The binder in this study, a 75-residue helical miniprotein, covers a largely hydrophobic surface of replication factor A protein 3 from Pucciniales, the rust fungi. A helix runs through the middle of this surface, with polar loop residues at one end and a patch rich in aromatic side chains at the other. All structures here are computed, and the effect of each change is judged from how a model rates the predicted interface, with nothing measured.

The target sequence, which may be one domain of the protein: MDAPTPRINSSMLPNYIGRVVRISGKLISLQTEAVIESTDGGQITVIVAPNSLIGSDTFLEIIGKVESDNTIREMDTCNFGENYDLQLAQAVVEITNNPMFVSKQHPCFDLS

The starting binder: SLLREVRRRLPGADPPYLELLAELADFMIDFGIPLKVIEEVYRDLAEQHPHAISPRTFKAFLRIVREEWRRRQSQ

Predicted complex (target, then binder):
């Protein structure tokens, strides 16, 4: 149980049901539940914790347990304010979950 | 950890991006990606996202990544 918490986006939720994940996004609405727009543009429903740290910031990161293909249960939150580059965050998600890097199929491994 | 070293050496930098980039560096080093590929990845990211990472902060961050890469190779 010492593997790092995976950083994923909305398209990957079905593959992580039951697991704790890290998702950066933009806060769309916060009522009984929160809705965020993940780094790939997909929307995710967040089941808000009783002591939720979700504030009014536009950008945030949720650490939570995936409950369904579109829902996570909040465990922790970092608020990033109004200026955050979600495209950079998406690039990190893509690299860390890129089958070519994980499978070592990236051209760099052919040259070394 | 790489994040701890980054926070120690770049305390005034933009924390949300440094944490993200440090996590990526940890991943690539542990996965065994060659250093020159790691440097190319970060060069590409800096070119595509010039407003997120200042050139000065990027240079300092990349120096830390190189040092950590070398350290893990010697262990």
């Amino acid at each position: 149980m010492d593997a790092p918490t995976p950083r994923i986006n909305s398209s990957m939720l079905p593959n992580y049901i039951g697991r704790v994940v890290r998702i950066s996004g933009k806060l769309i609405s916060l009522q009984t539940e929160a809705v965020i727009e993940s780094t790939d543009g997909g929307q995710i429903t967040v089941i808000v914790a009783p002591n939720s740290l979700i504030g009014s910031d536009t950008f945030l990161e949720i650490i939570g347990k995936v409950e369904s293909d579109n829902t996570i249960r909040e465990m922790d939150t970092c608020n990033f304010g109004e200026n955050y580059d979600l495209q950079l965050a998406q690039a990190v998600v893509e690299i860390t979950n890129n089958p070519m890097f994980v499978s070592k199929q990236h051209p760099c491994f052919d040259l070394s | 950890s790489l994040l701890r070293e980054v926070r120690r050496r770049l305390p005034g930098a933009d924390p949300p991006y440094l944490e993200l980039l440090a996590e990526l560096a940890d991943f690539m080093i542990d996965f065994g990606i060659p250093l020159k590929v790691i440097e190319e990845v970060y060069r590409d990211l800096a070119e595509q996202h010039p407003h997120a990472i200042s050139p000065r902060t990027f240079k300092a961050f990349l120096r830390i990544v190189r040092e950590e890469w070398r350290r893990r190779q010697s262990q």

The binder's second helix lays L20, L24 and F27 along the target's central helix, from L88 to T96. At the polar end, binder Y17 and H49 hydrogen bond to target D85, and nearby binder E23 forms a salt bridge with target R7. At the aromatic end, binder F31 and I33 meet target F101 and F109. Each design is built on and compared with the reference, the best design so far, which at first is this starting binder.

The first design is L21→V + I33→L. Binder L21, in the second helix, only grazes target L88, while I33 reaches from a loop to target F101 and F109. The pair is predicted to be very harmful and is dropped. L33 meets the same phenylalanines, and V21 makes no lasting contact. So small a difference at the interface hardly explains the result. Valine suits a helix less well than leucine and may disturb the binder itself, but the two changes cannot be separated.

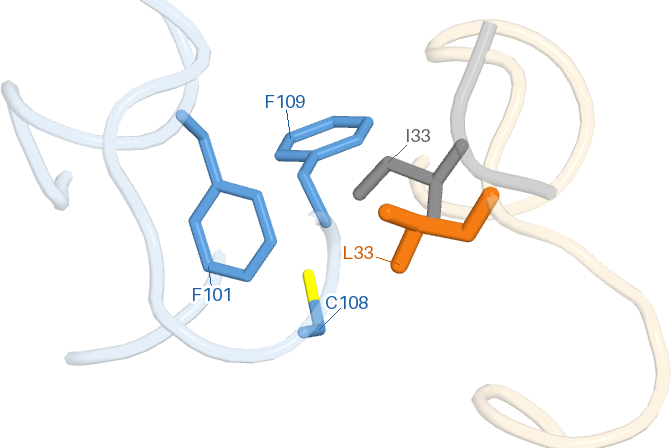
I33→L beside target F101, C108 and F109, with the old side chain gray, the new one orange and the target's residues blue. In every panel, a dashed line is a polar contact in that particular model; the description keeps to bonds found in a majority of the models.

A13→P + Q48→R alters a loop position and a position in the binder's third helix, neither in steady contact with the target. It is predicted to be helpful and becomes the reference. The new residues also stay clear of the target, but contacts move elsewhere. Binder F27 and F31 gain target P99, and V37 gains target H106, while F31 and I33 leave target F101, and F31 also leaves V102. The benefit is presumably indirect, perhaps from proline stiffening the loop, though either change could be responsible.

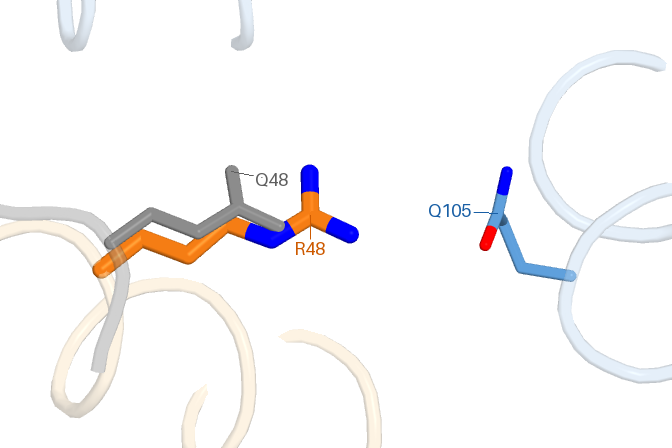
Q48→R, with target Q105 drawn.

V41→F enlarges a residue of the third helix that rests against target V102. This is predicted to be very harmful, and the binder no longer has a reliable placement on the target. The ring may be too bulky for the space between the two proteins.

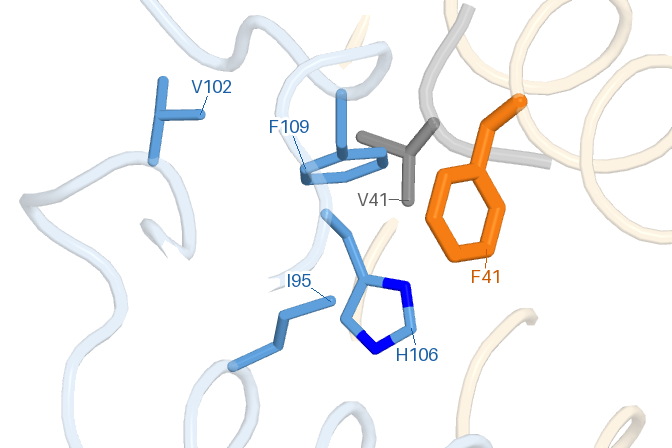
V41→F among target I95, V102, H106 and F109.

H49→T replaces the loop histidine that hydrogen bonds to target D85 and lies against D85, Q87 and L88. The change is predicted to be strongly harmful. Threonine still touches Q87 and L88 but loses D85 altogether. Its short, branched side chain probably cannot span the site as the flat imidazole ring does.

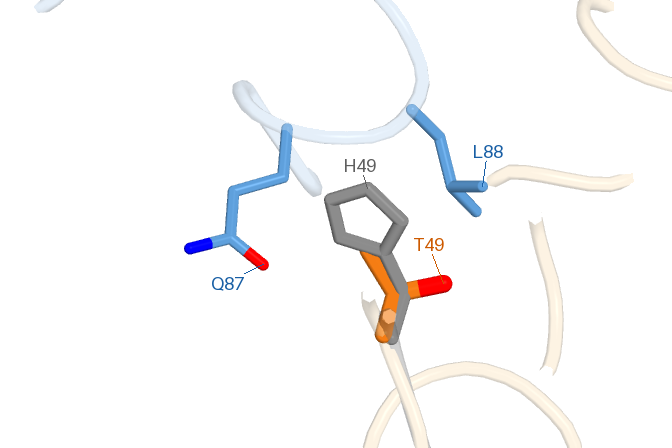
H49→T near target Q87 and L88, with the old binder laid onto the new pose.

With V41→S, the valine touching target V102 becomes small and polar. This is predicted to be very harmful, and the model cannot place the binder with confidence. Since both a larger and a smaller residue fare badly, the position appears to need a compact hydrophobic side chain that fills the space without crowding it.

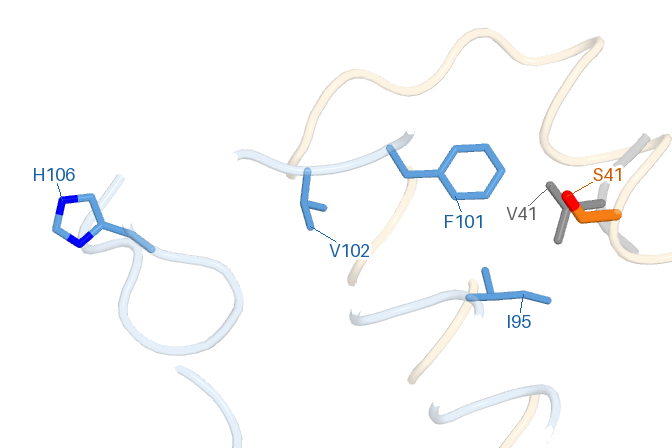
V41→S with target I95, F101, V102 and H106.

P16→N + F27→L changes two positions of the second helix. P16 has no steady target contact in this reference, whereas F27 lies against target T96 and P99. Together they are predicted to be highly harmful, leaving the binding geometry uncertain. Loss of the aromatic ring is a plausible cause, although this design alone cannot assign the blame.

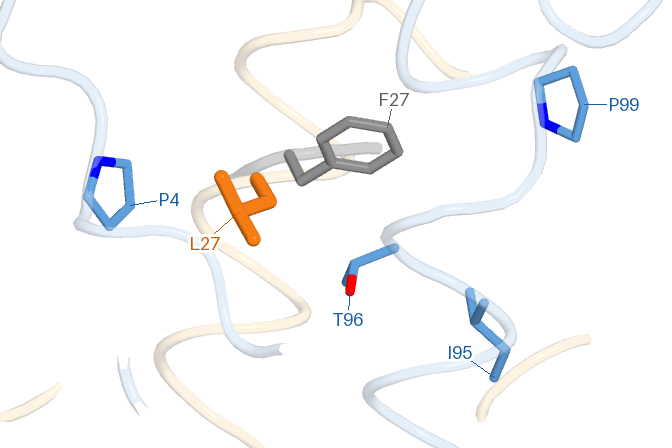
F27→L near target P4, I95, T96 and P99.

H49→N puts an amide in place of the ring that meets target D85, Q87 and L88. It is predicted to be very harmful, and no dependable arrangement of the complex emerges. Asparagine can mimic some of histidine's hydrogen bonding, so the result suggests that a polar group is insufficient without the ring's size and shape.

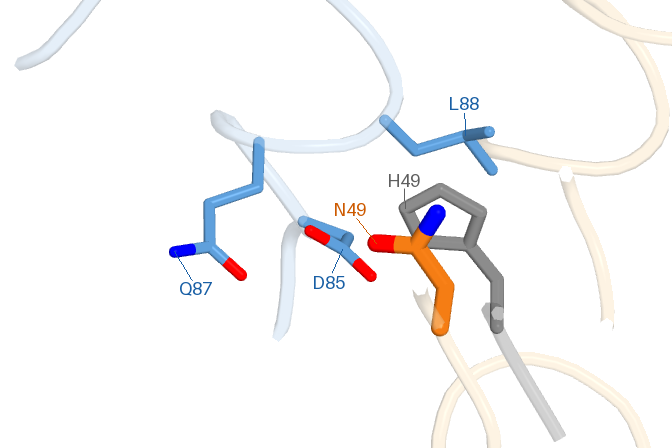
H49→N beside target D85, Q87 and L88.

In V37→H, the old residue sits in the third helix and touches target H106 and F109. The change is predicted to be harmless but brings no clear gain, so the reference stands. H37 keeps H106 and loses F109, and binder I53 parts from target L88. Position 37 seems more forgiving than position 41, perhaps because it lies nearer the rim of the interface.

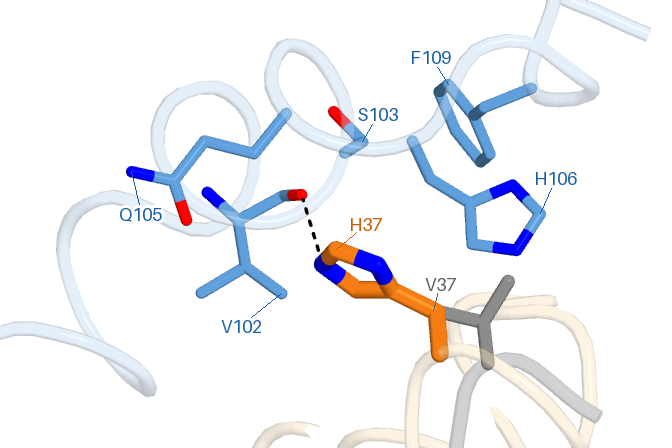
V37→H with target V102, S103, Q105, H106 and F109.

L20→M + H49→Q involves two well-connected residues. Binder L20 nestles among target R7, L88, A89 and V92, and H49 holds its place by target D85, Q87 and L88. The combination is predicted to be very harmful, and the binder's position becomes doubtful. Flexible side chains may fit these sites less snugly. Given the earlier results at position 49, glutamine could account for the loss, so little can be concluded about methionine.

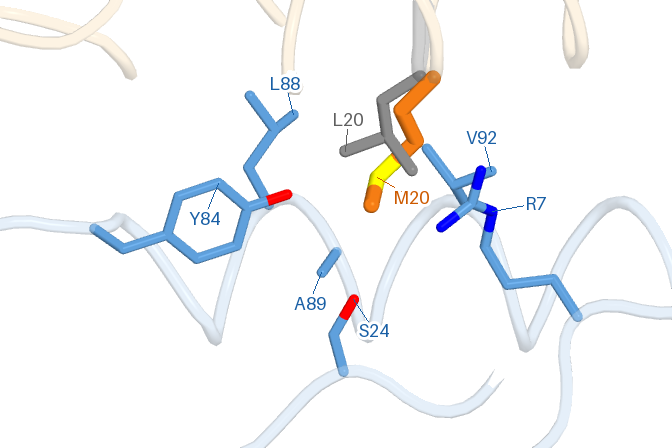
L20→M among target R7, S24, Y84, L88, A89 and V92, with the variant laid onto the earlier design's pose.

L20→I + I33→Y swaps the same leucine for its isomer and enlarges I33, which has no steady target contact in this reference. It is predicted to be harmful, though less so than the preceding design. I20 keeps target R7, A89 and V92 but loses L88, as does binder I53. Y33 hydrogen bonds to the backbone of target P99 and touches P99 and V102, while binder F31 gains target M100. These additions may fail to make up for looser packing around L88, but neither change is tested alone.

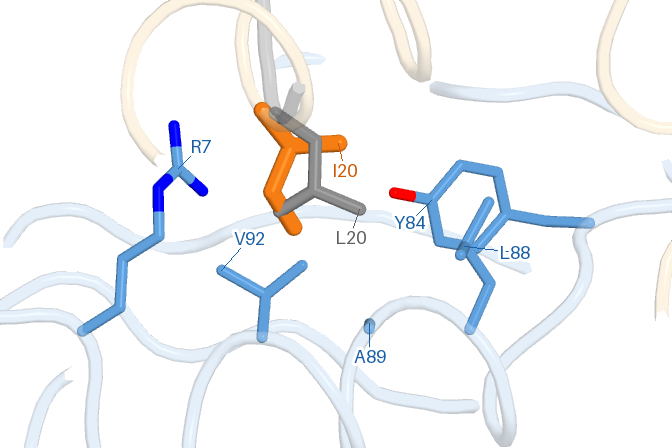
L20→I with target R7, Y84, L88, A89 and V92.

H49→V offers a purely hydrophobic side chain in place of the histidine bonded to target D85. This is predicted to be severely harmful. Valine only brushes target D85, Q87 and L88, and the binder shifts. Binder Y17 loses target Y84 and its hydrogen bond to the D85 backbone, and E19 loses a salt bridge with target R22. Every replacement tried at position 49 lacks a ring, which suggests that histidine's shape helps seat this end of the binder.

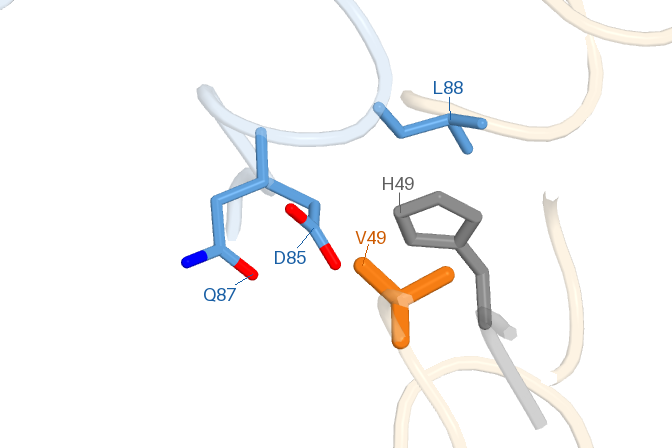
H49→V beside target D85, Q87 and L88.

F27→L on its own removes the ring that lies against target T96 and P99. It is predicted to be very harmful. Leucine touches target P4 and T96, and the binder settles differently. Binder M28 gains target F101 and H51 hydrogen bonds to target D85, but F31 loses target P99 and V37 loses target H106. This change is enough to explain the earlier result with P16→N, and it implies that the site needs more flat hydrophobic surface than leucine supplies.

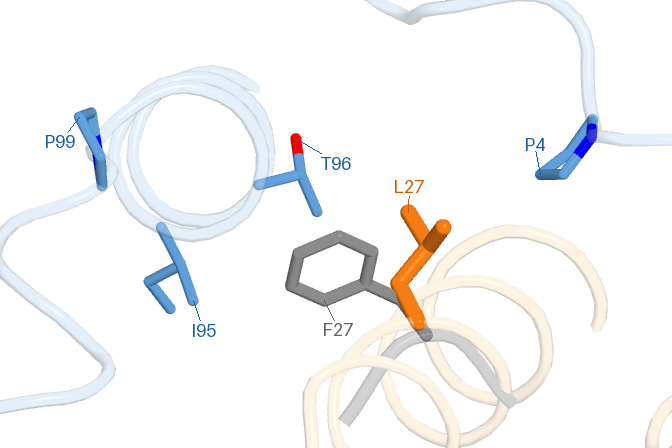
F27→L as a single change, with target P4, I95, T96 and P99.

The next design is P16→N + F31→H + I33→F. Of the old residues, only F31 has steady contacts, with target P99 and L111. The set is predicted to be helpful, and all three changes enter the reference. N16 touches target F80, H31 touches V102, and F33 lies against F101 and F109. Binder F27 trades target P99 for F101 and V102, while binder V37 and E40 lose target H106. Closer packing of aromatic rings is a likely source of the gain, although no single change can be credited.

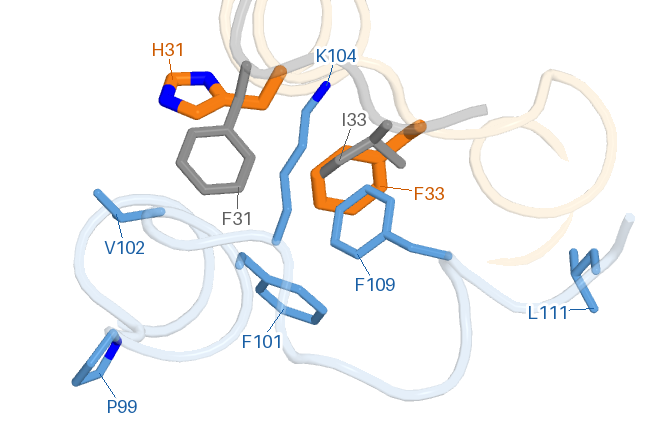
F31→H + I33→F among target P99, F101, V102, K104, F109 and L111.

Y17→F + L45→F alters two binder residues that touch target L88. Y17, in the second helix, also contacts target Y84 and D85 and hydrogen bonds to the D85 backbone; L45 lies in the third helix. The pair is predicted to be very harmful, and the model finds no convincing way to dock the binder. Phenylalanine lacks the hydroxyl of tyrosine, and a ring at position 45 may crowd L88. Either could be the cause.

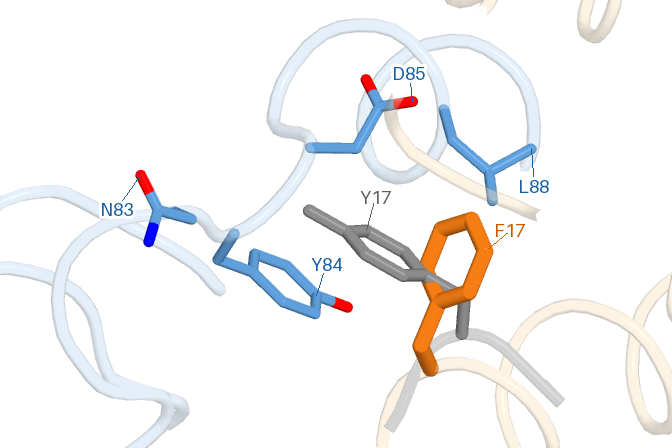
Y17→F near target N83, Y84, D85 and L88.

Y17→N exchanges that tyrosine, with its packing against target Y84, D85 and L88, for a small amide. It is predicted to be helpful and is carried forward. N17 gives up the packing but keeps a hydrogen bond to the D85 backbone. Binder E23 gains a salt bridge with target R22, while L20 loses target R7 and H49 loses its hydrogen bond to D85. Position 17 therefore seems to need a hydrogen-bonding group more than a ring. The histidine's value, in turn, may lie more in its packing than in its own bond.

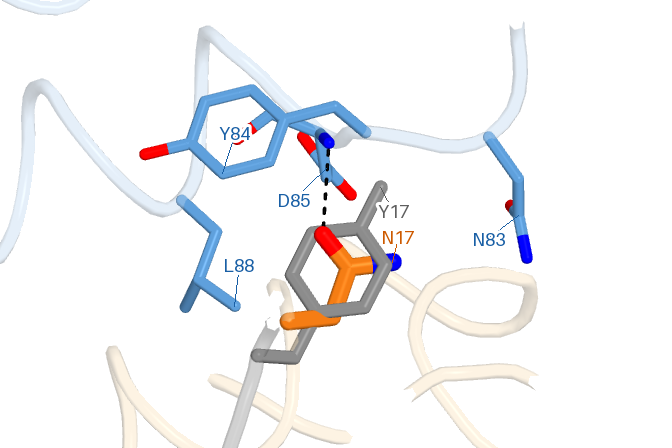
Y17→N near target N83, Y84, D85 and L88.

R4→A + E19→V + K36→E changes one charged residue in each of the binder's first three helices, none in steady contact with the target. The set is predicted to be very harmful and is discarded. The new residues make no lasting contacts either, so the interface offers no explanation. Altered charge balance or helix stability is a possibility.

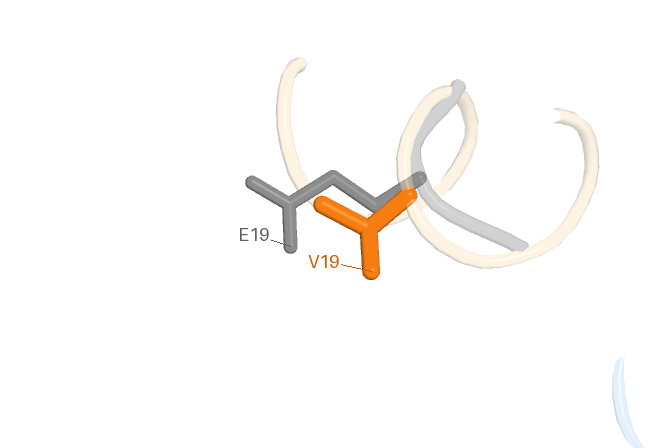
E19→V, with no target residue close enough to be drawn.

The best design overall carries A13→P + P16→N + Y17→N + F31→H + I33→F + Q48→R. Its interface is modelled with confidence and is predicted to be far better than that of the starting binder.

Its sequence: SLLREVRRRLPGPDPNNLELLAELADFMIDHGFPLKVIEEVYRDLAERHPHAISPRTFKAFLRIVREEWRRRQSQ

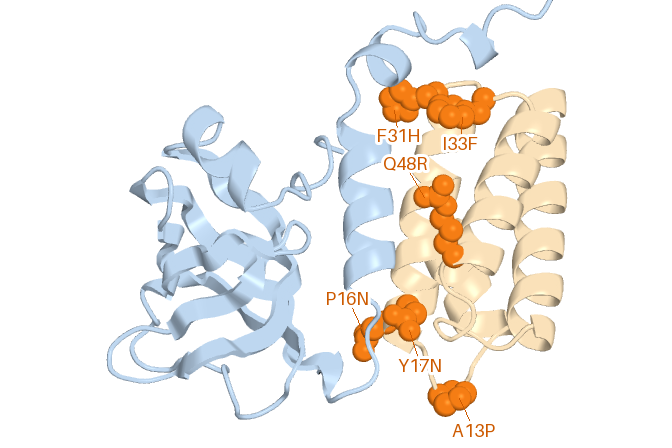
The final complex, with the target pale blue, the binder pale orange and the side chains that differ from the start as orange spheres.

On this target, the predictions favor a hydrophobic middle, with binder leucines 20, 21, 24 and 45 covering target L88, A89, V92 and I95. At the aromatic end they favor phenylalanine at binder position 27, against target I95, T96, F101 and V102. The best design adds another at 33, against F101 and F109, although its separate contribution is unknown. At the polar end they favor a small hydrogen-bonding residue at 17 for the target's D85 backbone and histidine at 49 against Q87 and L88. Binder E23, whose role is untested, pairs with target R7 and R22.

The predictions argue against shrinking F27, replacing H49 with a small ringless residue, or making V41 either bulky or polar, whereas position 37 tolerates histidine. They also call for care with binder residues that never touch the target, since changes there can move the predicted outcome in either direction.